User: The target is a helix-turn-helix transcriptional regulator from Parasutterella.

Target sequence: MSELNNDTTNIGAGKAAPICGVEGYLTKGSLCAFLGGKEKPLGKSTINDWMKERGFPRPIRLSQTLKLWRVSEVVQWVEAQASANDDYLEEAK

Starting minibinder: SREVDRAFSRFARAVRNGNPLGMVAAMKAITRLLRRDPDLLPLARRHIARIRREIARRARQARSVMERAAVYVASRLLDRLERKVDRLERRLQ

Modelled complex:
């Protein structure tokens, strides 16, 4: 079936393709794999450092052994890293 | 132009590998190169179009929260890069 469907009905300019926000939670291990890639996951101590020093989002603690990070917060933080110097550099010029 | 081709290749590779921090790093490198040489802006648009098609392919295949999050970040970062290209082109007019 035709599948690349996110836009076949968007013939004019009227309908934006949906880029859905992502809902869900990541364990610390999945978070590290997400941020560093599956082949070389980010170190867990780096997450701790970023929570202390770079405003990385804090987890929800569900038990003594289970912490989960909201994906939407992690994604927002990653996007903020992309824009941090851009706005400054744009205004300085 | 070879430098900008390599930077876009890094972005594309980060998209294929689901590596959001790699995408951020590549985007910053691309931005620096385009500011130095605005003659590269049409080439940048061709790369953006190619990578958007790759993101669409990955979006159709993404299942896990991690995969969907990586596709979402890729799309958001590419949108931001395209907006930077738009702004740089306006300065030339």
């Amino acid at each position: 079936m035709s599948e690349l469907n996110n836009d076949t009905t968007n013939i004019g300019a009227g309908k934006a393709a949906p880029i859905c926000g992502v809902e869900g939670y990541l364990t610390k291990g999945s978070l590290c794999a997400f941020l560093g890639g599956k082949e070389k996951p980010l170190g867990k101590s780096t997450i701790n450092d970023w929570m202390k020093e770079r405003g990385f989002p804090r987890p929800i603690r569900l038990s003594q052994t289970l912490k989960l990070w909201r994906v939407s917060e992690v994604v927002q933080w990653v996007e903020a890293q992309a824009s941090a110097n851009d706005d400054y550099l744009e205004e300085a010029k | 132009s070879r430098e900008v081709d390599r930077a876009f290749s890094r972005f594309a590779r980060a998209v294929r590998n689901g590596n959001p921090l790699g995408m951020v790093a590549a985007m910053k490198a691309i931005t620096r190169l385009l500011r130095r040489d605005p003659d590269l802006l049409p080439l940048a648009r061709r790369h953006i179009a190619r990578i958007r098609r790759e993101i669409a392919r990955r979006a159709r295949q993404a299942r896990s929260v991690m995969e969907r999050a990586a596709v979402y970040v890729a799309s958001r970062l590419l949108d931001r890069l395209e907006r930077k290209v738009d702004r740089l082109e306006r300065r030339l007019q």

Advisor: Every structure here, and every gain, loss or tie, is a computational estimate rather than a measurement.

User: What does Met66Arg do in the binder's fourth helix?

Advisor: The mutant ranks about the same, so Met66 stays. Methionine lies against the target's Ser30, Ala33 and Phe34. Arginine keeps the latter two, probably through its hydrocarbon stem, while the binder's Leu21 picks up target Val78.

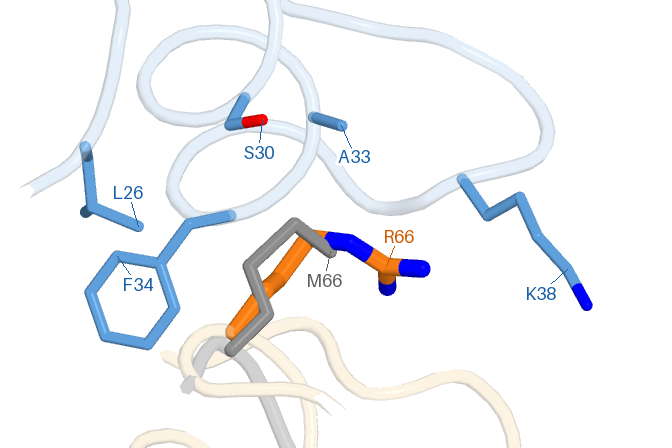
Met66Arg, with the old side chain in gray, the new in orange, and target residues including Ser30, Ala33 and Phe34 in blue. The close-ups each come from a single predicted structure, whose polar contacts are dashed; the text goes by what most predictions agree on, which may be fewer bonds.

User: And Val73Phe, in the same helix?

Advisor: The modelled interaction gets much weaker, and the change is dropped. Valine rests on the target's Val75. Phenylalanine also reaches Val78 and Glu79, but the binder shifts position, suggesting that the ring is too bulky to fit the original arrangement.

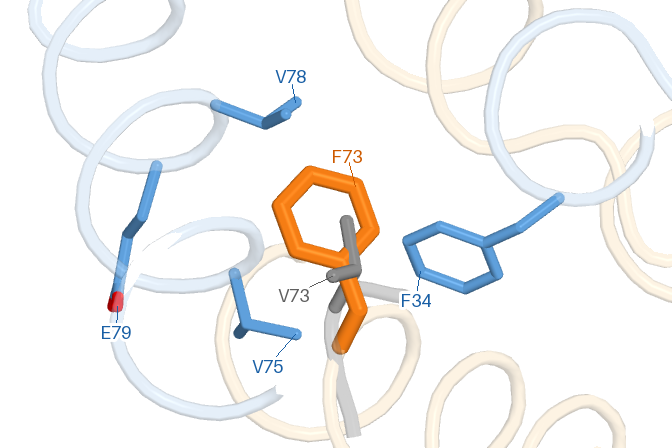
Val73Phe with target Phe34, Val75, Val78 and Glu79.

User: How does Met27Phe fare, in the second helix?

Advisor: It ranks better and becomes the working design. Both side chains meet the target's Ala82, so the new contacts lie elsewhere: binder Leu21 and Val24 reach target Val78, and binder Arg80 hydrogen-bonds to the backbone of target Glu79. The stiffer ring may help seat the helices.

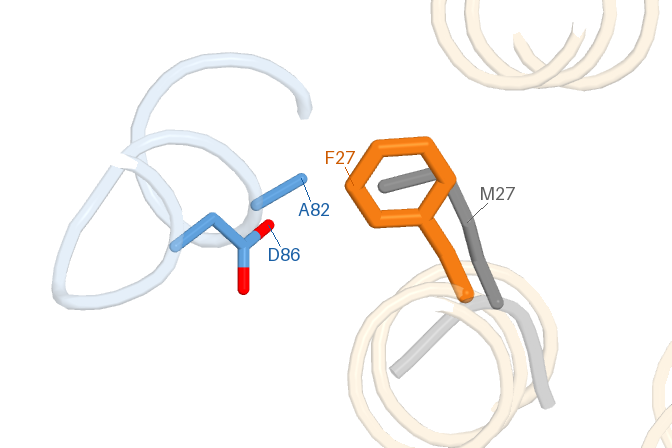
Met27Phe with target Ala82 and Asp86.

User: What about Val73Ile?

Advisor: The ranking holds level, and valine stays. Isoleucine adds the target's Phe34 and Val78 to the existing Val75 contact, while binder Leu21 loses Val78. This hydrophobic site seems to accept a modest enlargement, though not an aromatic ring.

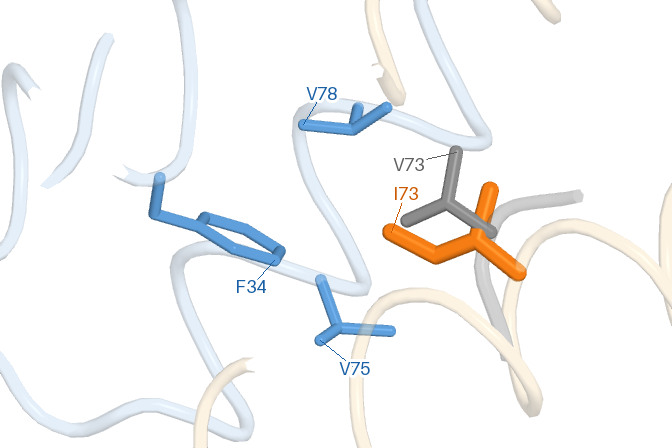
Val73Ile with target Phe34, Val75 and Val78.

User: Does the neighboring Tyr72Trp matter?

Advisor: It makes little difference and is not kept. Tyrosine covers the target's loop residues Cys20, Gly21 and Val22, along with Val75. Tryptophan gives up both valines but hydrogen-bonds to target Glu79, plausibly an even trade.

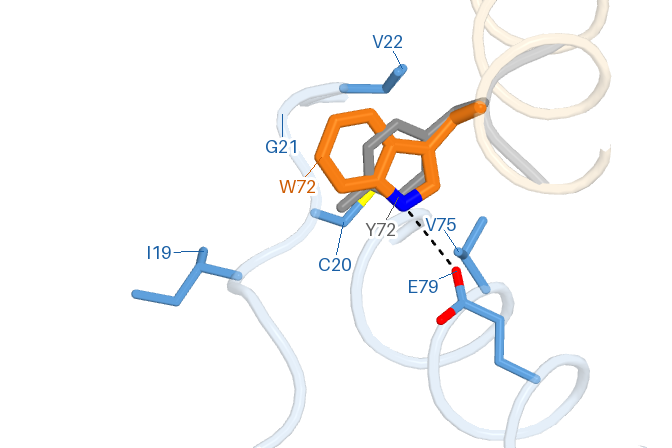
Tyr72Trp with target Cys20, Gly21, Val22, Val75 and Glu79.

User: What happens with Arg35Ala, in the second helix?

Advisor: The modelled interaction is essentially unchanged, so Arg35 remains. It only grazes the target's Asp86 and Glu90, and alanine makes no lasting contact. Those opposite charges apparently contribute little.

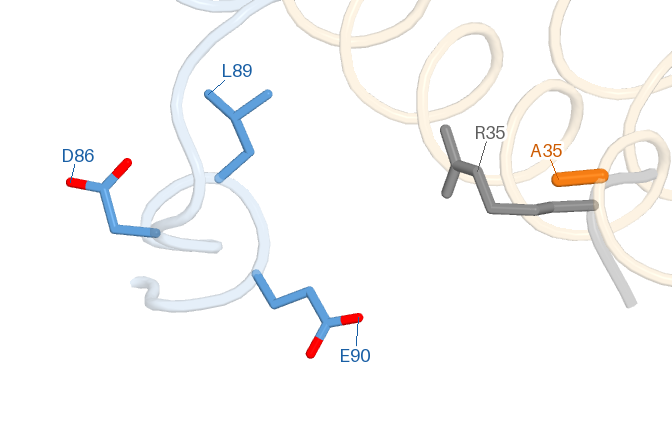
Arg35Ala with target Asp86, Leu89 and Glu90.

User: And Leu77Pro, in the fourth helix?

Advisor: This mutant ranks far worse and is discarded. Leucine only brushes the target's Ala82, yet with proline the complex cannot be placed reliably. Proline lacks a backbone amide hydrogen, so it probably disrupts the helix that carries much of the interface.

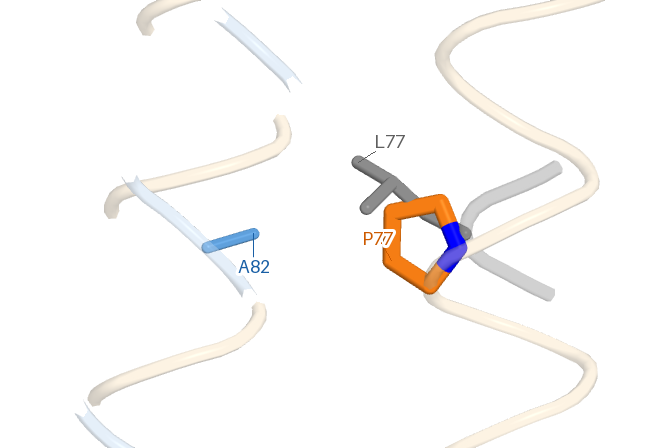
Leu77Pro with target Ala82.

User: How about Arg87Leu, farther along that helix?

Advisor: The result is a tie, leaving the working design as it is. Neither arginine nor leucine touches the target consistently here.

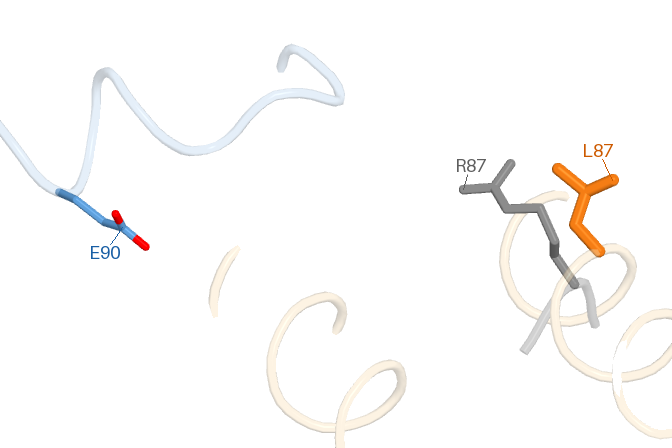
Arg87Leu with target Glu90.

User: And Arg87Ser?

Advisor: It also ranks about the same and is set aside. Serine makes no steady contact either. Charged, hydrophobic and small polar residues all perform alike, as expected outside the interface.

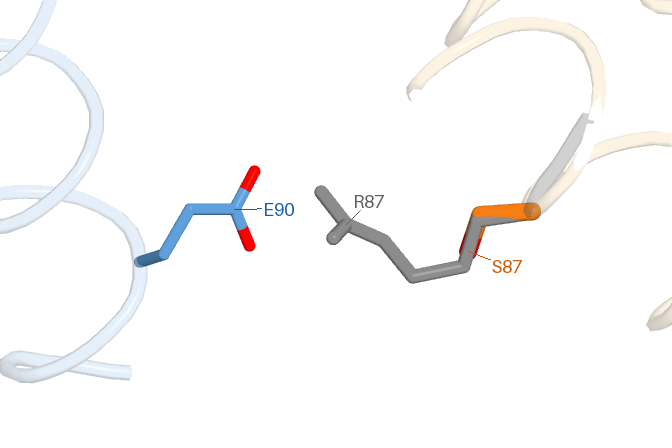
Arg87Ser with target Glu90.

User: What does Leu21Ala do, early in the second helix?

Advisor: It weakens the modelled interaction, so leucine stays. Leu21 nestles against the target's Leu35, Trp50 and Val78. Alanine loses that packing, and binder Val24 loses target Val78 too. A new backbone hydrogen bond to target Leu35 apparently cannot replace the buried hydrophobic surface.

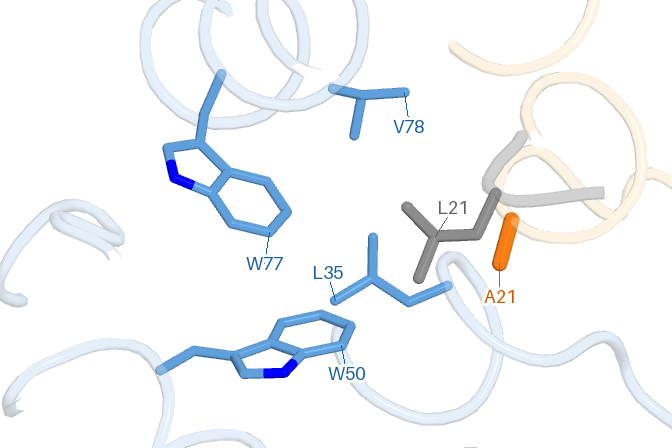
Leu21Ala with target Leu35, Trp50, Trp77 and Val78.

User: What about reversing a charge with Arg35Glu?

Advisor: The ranking hardly moves, and arginine is retained. Glutamate loses the faint contact with the target's Asp86 and Glu90, while binder Lys28 gains a hydrogen bond to the backbone of target Ala84. Like the alanine mutant, this suggests that charge matters little here.

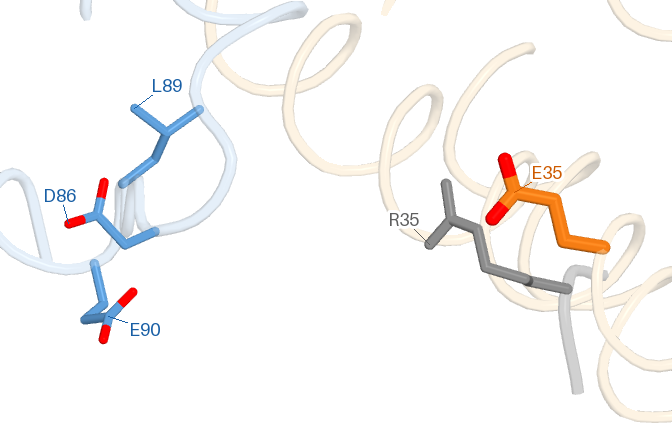
Arg35Glu with target Asp86, Leu89 and Glu90.

User: And Asn19Ser, in the loop before the second helix?

Advisor: The mutant comes out about even and is not adopted. Asparagine skims the target's Leu35, and serine skims Phe34, Leu35 and Gly36, so neither grips. Binder Leu21 also loses target Val78, a contact that seems dispensable by itself.

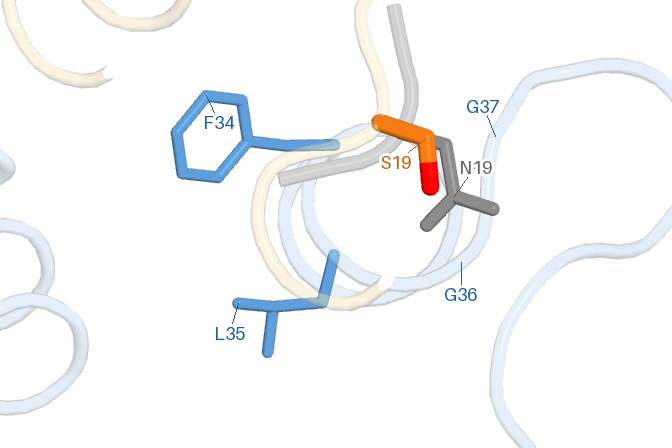
Asn19Ser with target Phe34, Leu35, Gly36 and Gly37.

User: How does Ala69Gly fare, in the fourth helix?

Advisor: It ranks much the same, so alanine stays. Its methyl group sits on the target's Phe34, whereas glycine only comes close to Val22, Phe34 and Val75. Binder Tyr72 also loses target Cys20. The contacts do not explain why these losses cost so little.

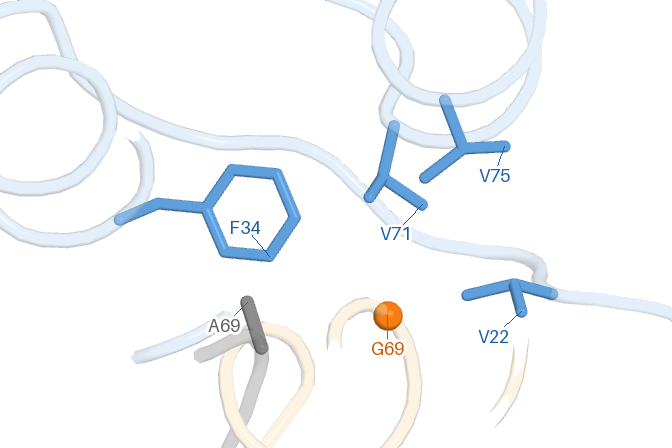
Ala69Gly with target Val22, Phe34, Val71 and Val75.

User: What about Met66Glu?

Advisor: The modelled interaction holds steady, and methionine is kept. Glutamate trades the target's Ala33 for Leu26, stays against Ser30 and Phe34, and hydrogen-bonds to Ser30. Since arginine also ties, a long side chain of either charge seems acceptable.

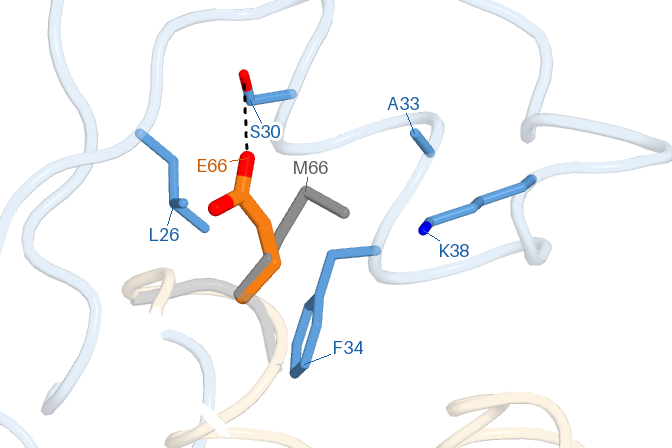
Met66Glu with target Leu26, Ser30, Ala33 and Phe34.

User: And Ala59Ser, in the third helix?

Advisor: There is no real difference in rank, and the change is left out. Neither residue keeps contact with the target, so the added hydroxyl has no lasting partner there.

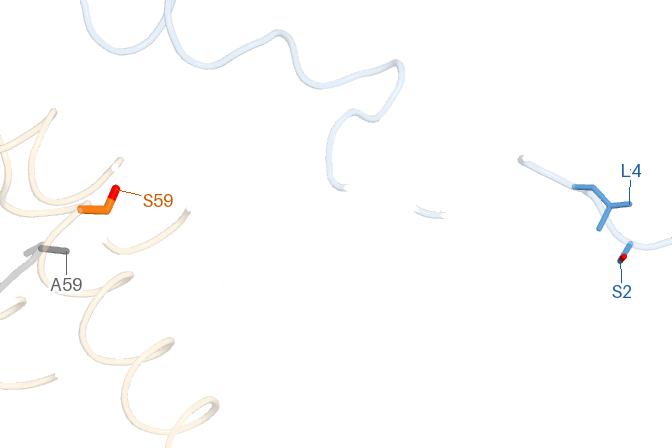
Ala59Ser with target Ser2 and Leu4.

User: What does Pro20Ser do, at the start of the second helix?

Advisor: The modelled interaction gets stronger, making this the working design. Proline simply leans on the target's Phe34. Serine keeps that contact and hydrogen-bonds to the Phe34 backbone through both its hydroxyl and its own backbone. Binder Leu21 gains a backbone hydrogen bond to target Leu35, and binder Asn19 settles against target Gly36 and Gly37.

A likely reason is that the end of a target helix offers free carbonyl groups, to which serine can donate hydrogen bonds and proline cannot.

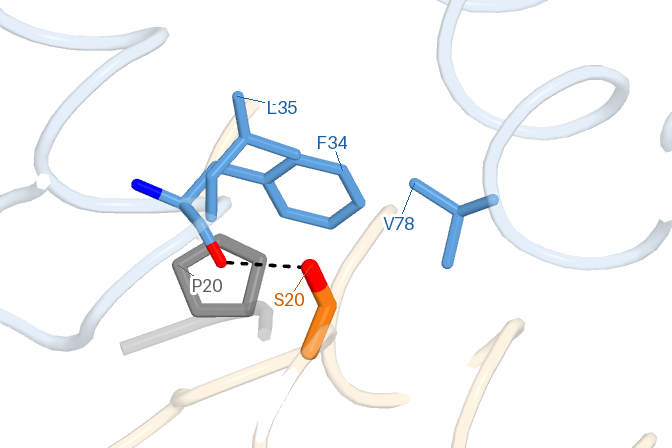
Pro20Ser with target Phe34, Leu35 and Val78.

User: Which design is best overall?

Advisor: The one carrying Met27Phe and Pro20Ser. It ranks far better than the start, and its interface is predicted with confidence.

Final sequence: SREVDRAFSRFARAVRNGNSLGMVAAFKAITRLLRRDPDLLPLARRHIARIRREIARRARQARSVMERAAVYVASRLLDRLERKVDRLERRLQ

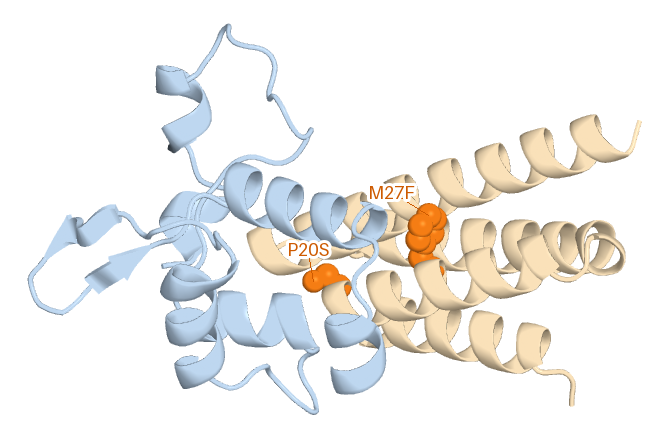
The final complex, with the target in pale blue, the binder in pale orange, and the Ser20 and Phe27 side chains as orange spheres.

User: So what does this target want from a binder?

Advisor: The predictions favor a hydrophobic face built from the binder's second and fourth helices, edged with hydrogen bonds. In the second helix, they favor a small hydrogen-bond donor at 20 for the target's Phe34 backbone, a hydrophobic residue of leucine's size at 21 for target Leu35, Trp50 and Val78, and phenylalanine over methionine at 27, beside target Ala82.

In the fourth helix, position 73 suits valine or isoleucine against target Val75, and 72 accepts tyrosine or tryptophan over target Cys20 and Gly21. Long side chains at 66 and small ones at 69 both fit near target Phe34. The final model also has salt bridges from binder Arg32, Glu67 and Arg76 to target Glu90, Lys38 and Glu79, respectively, though no mutant tests them. Binder positions 19, 35, 59 and 87 tolerate the changes tried.

The predictions argue against shrinking Leu21 to alanine, crowding position 73 with phenylalanine, or putting proline within the fourth helix, even where the side chain hardly meets the target.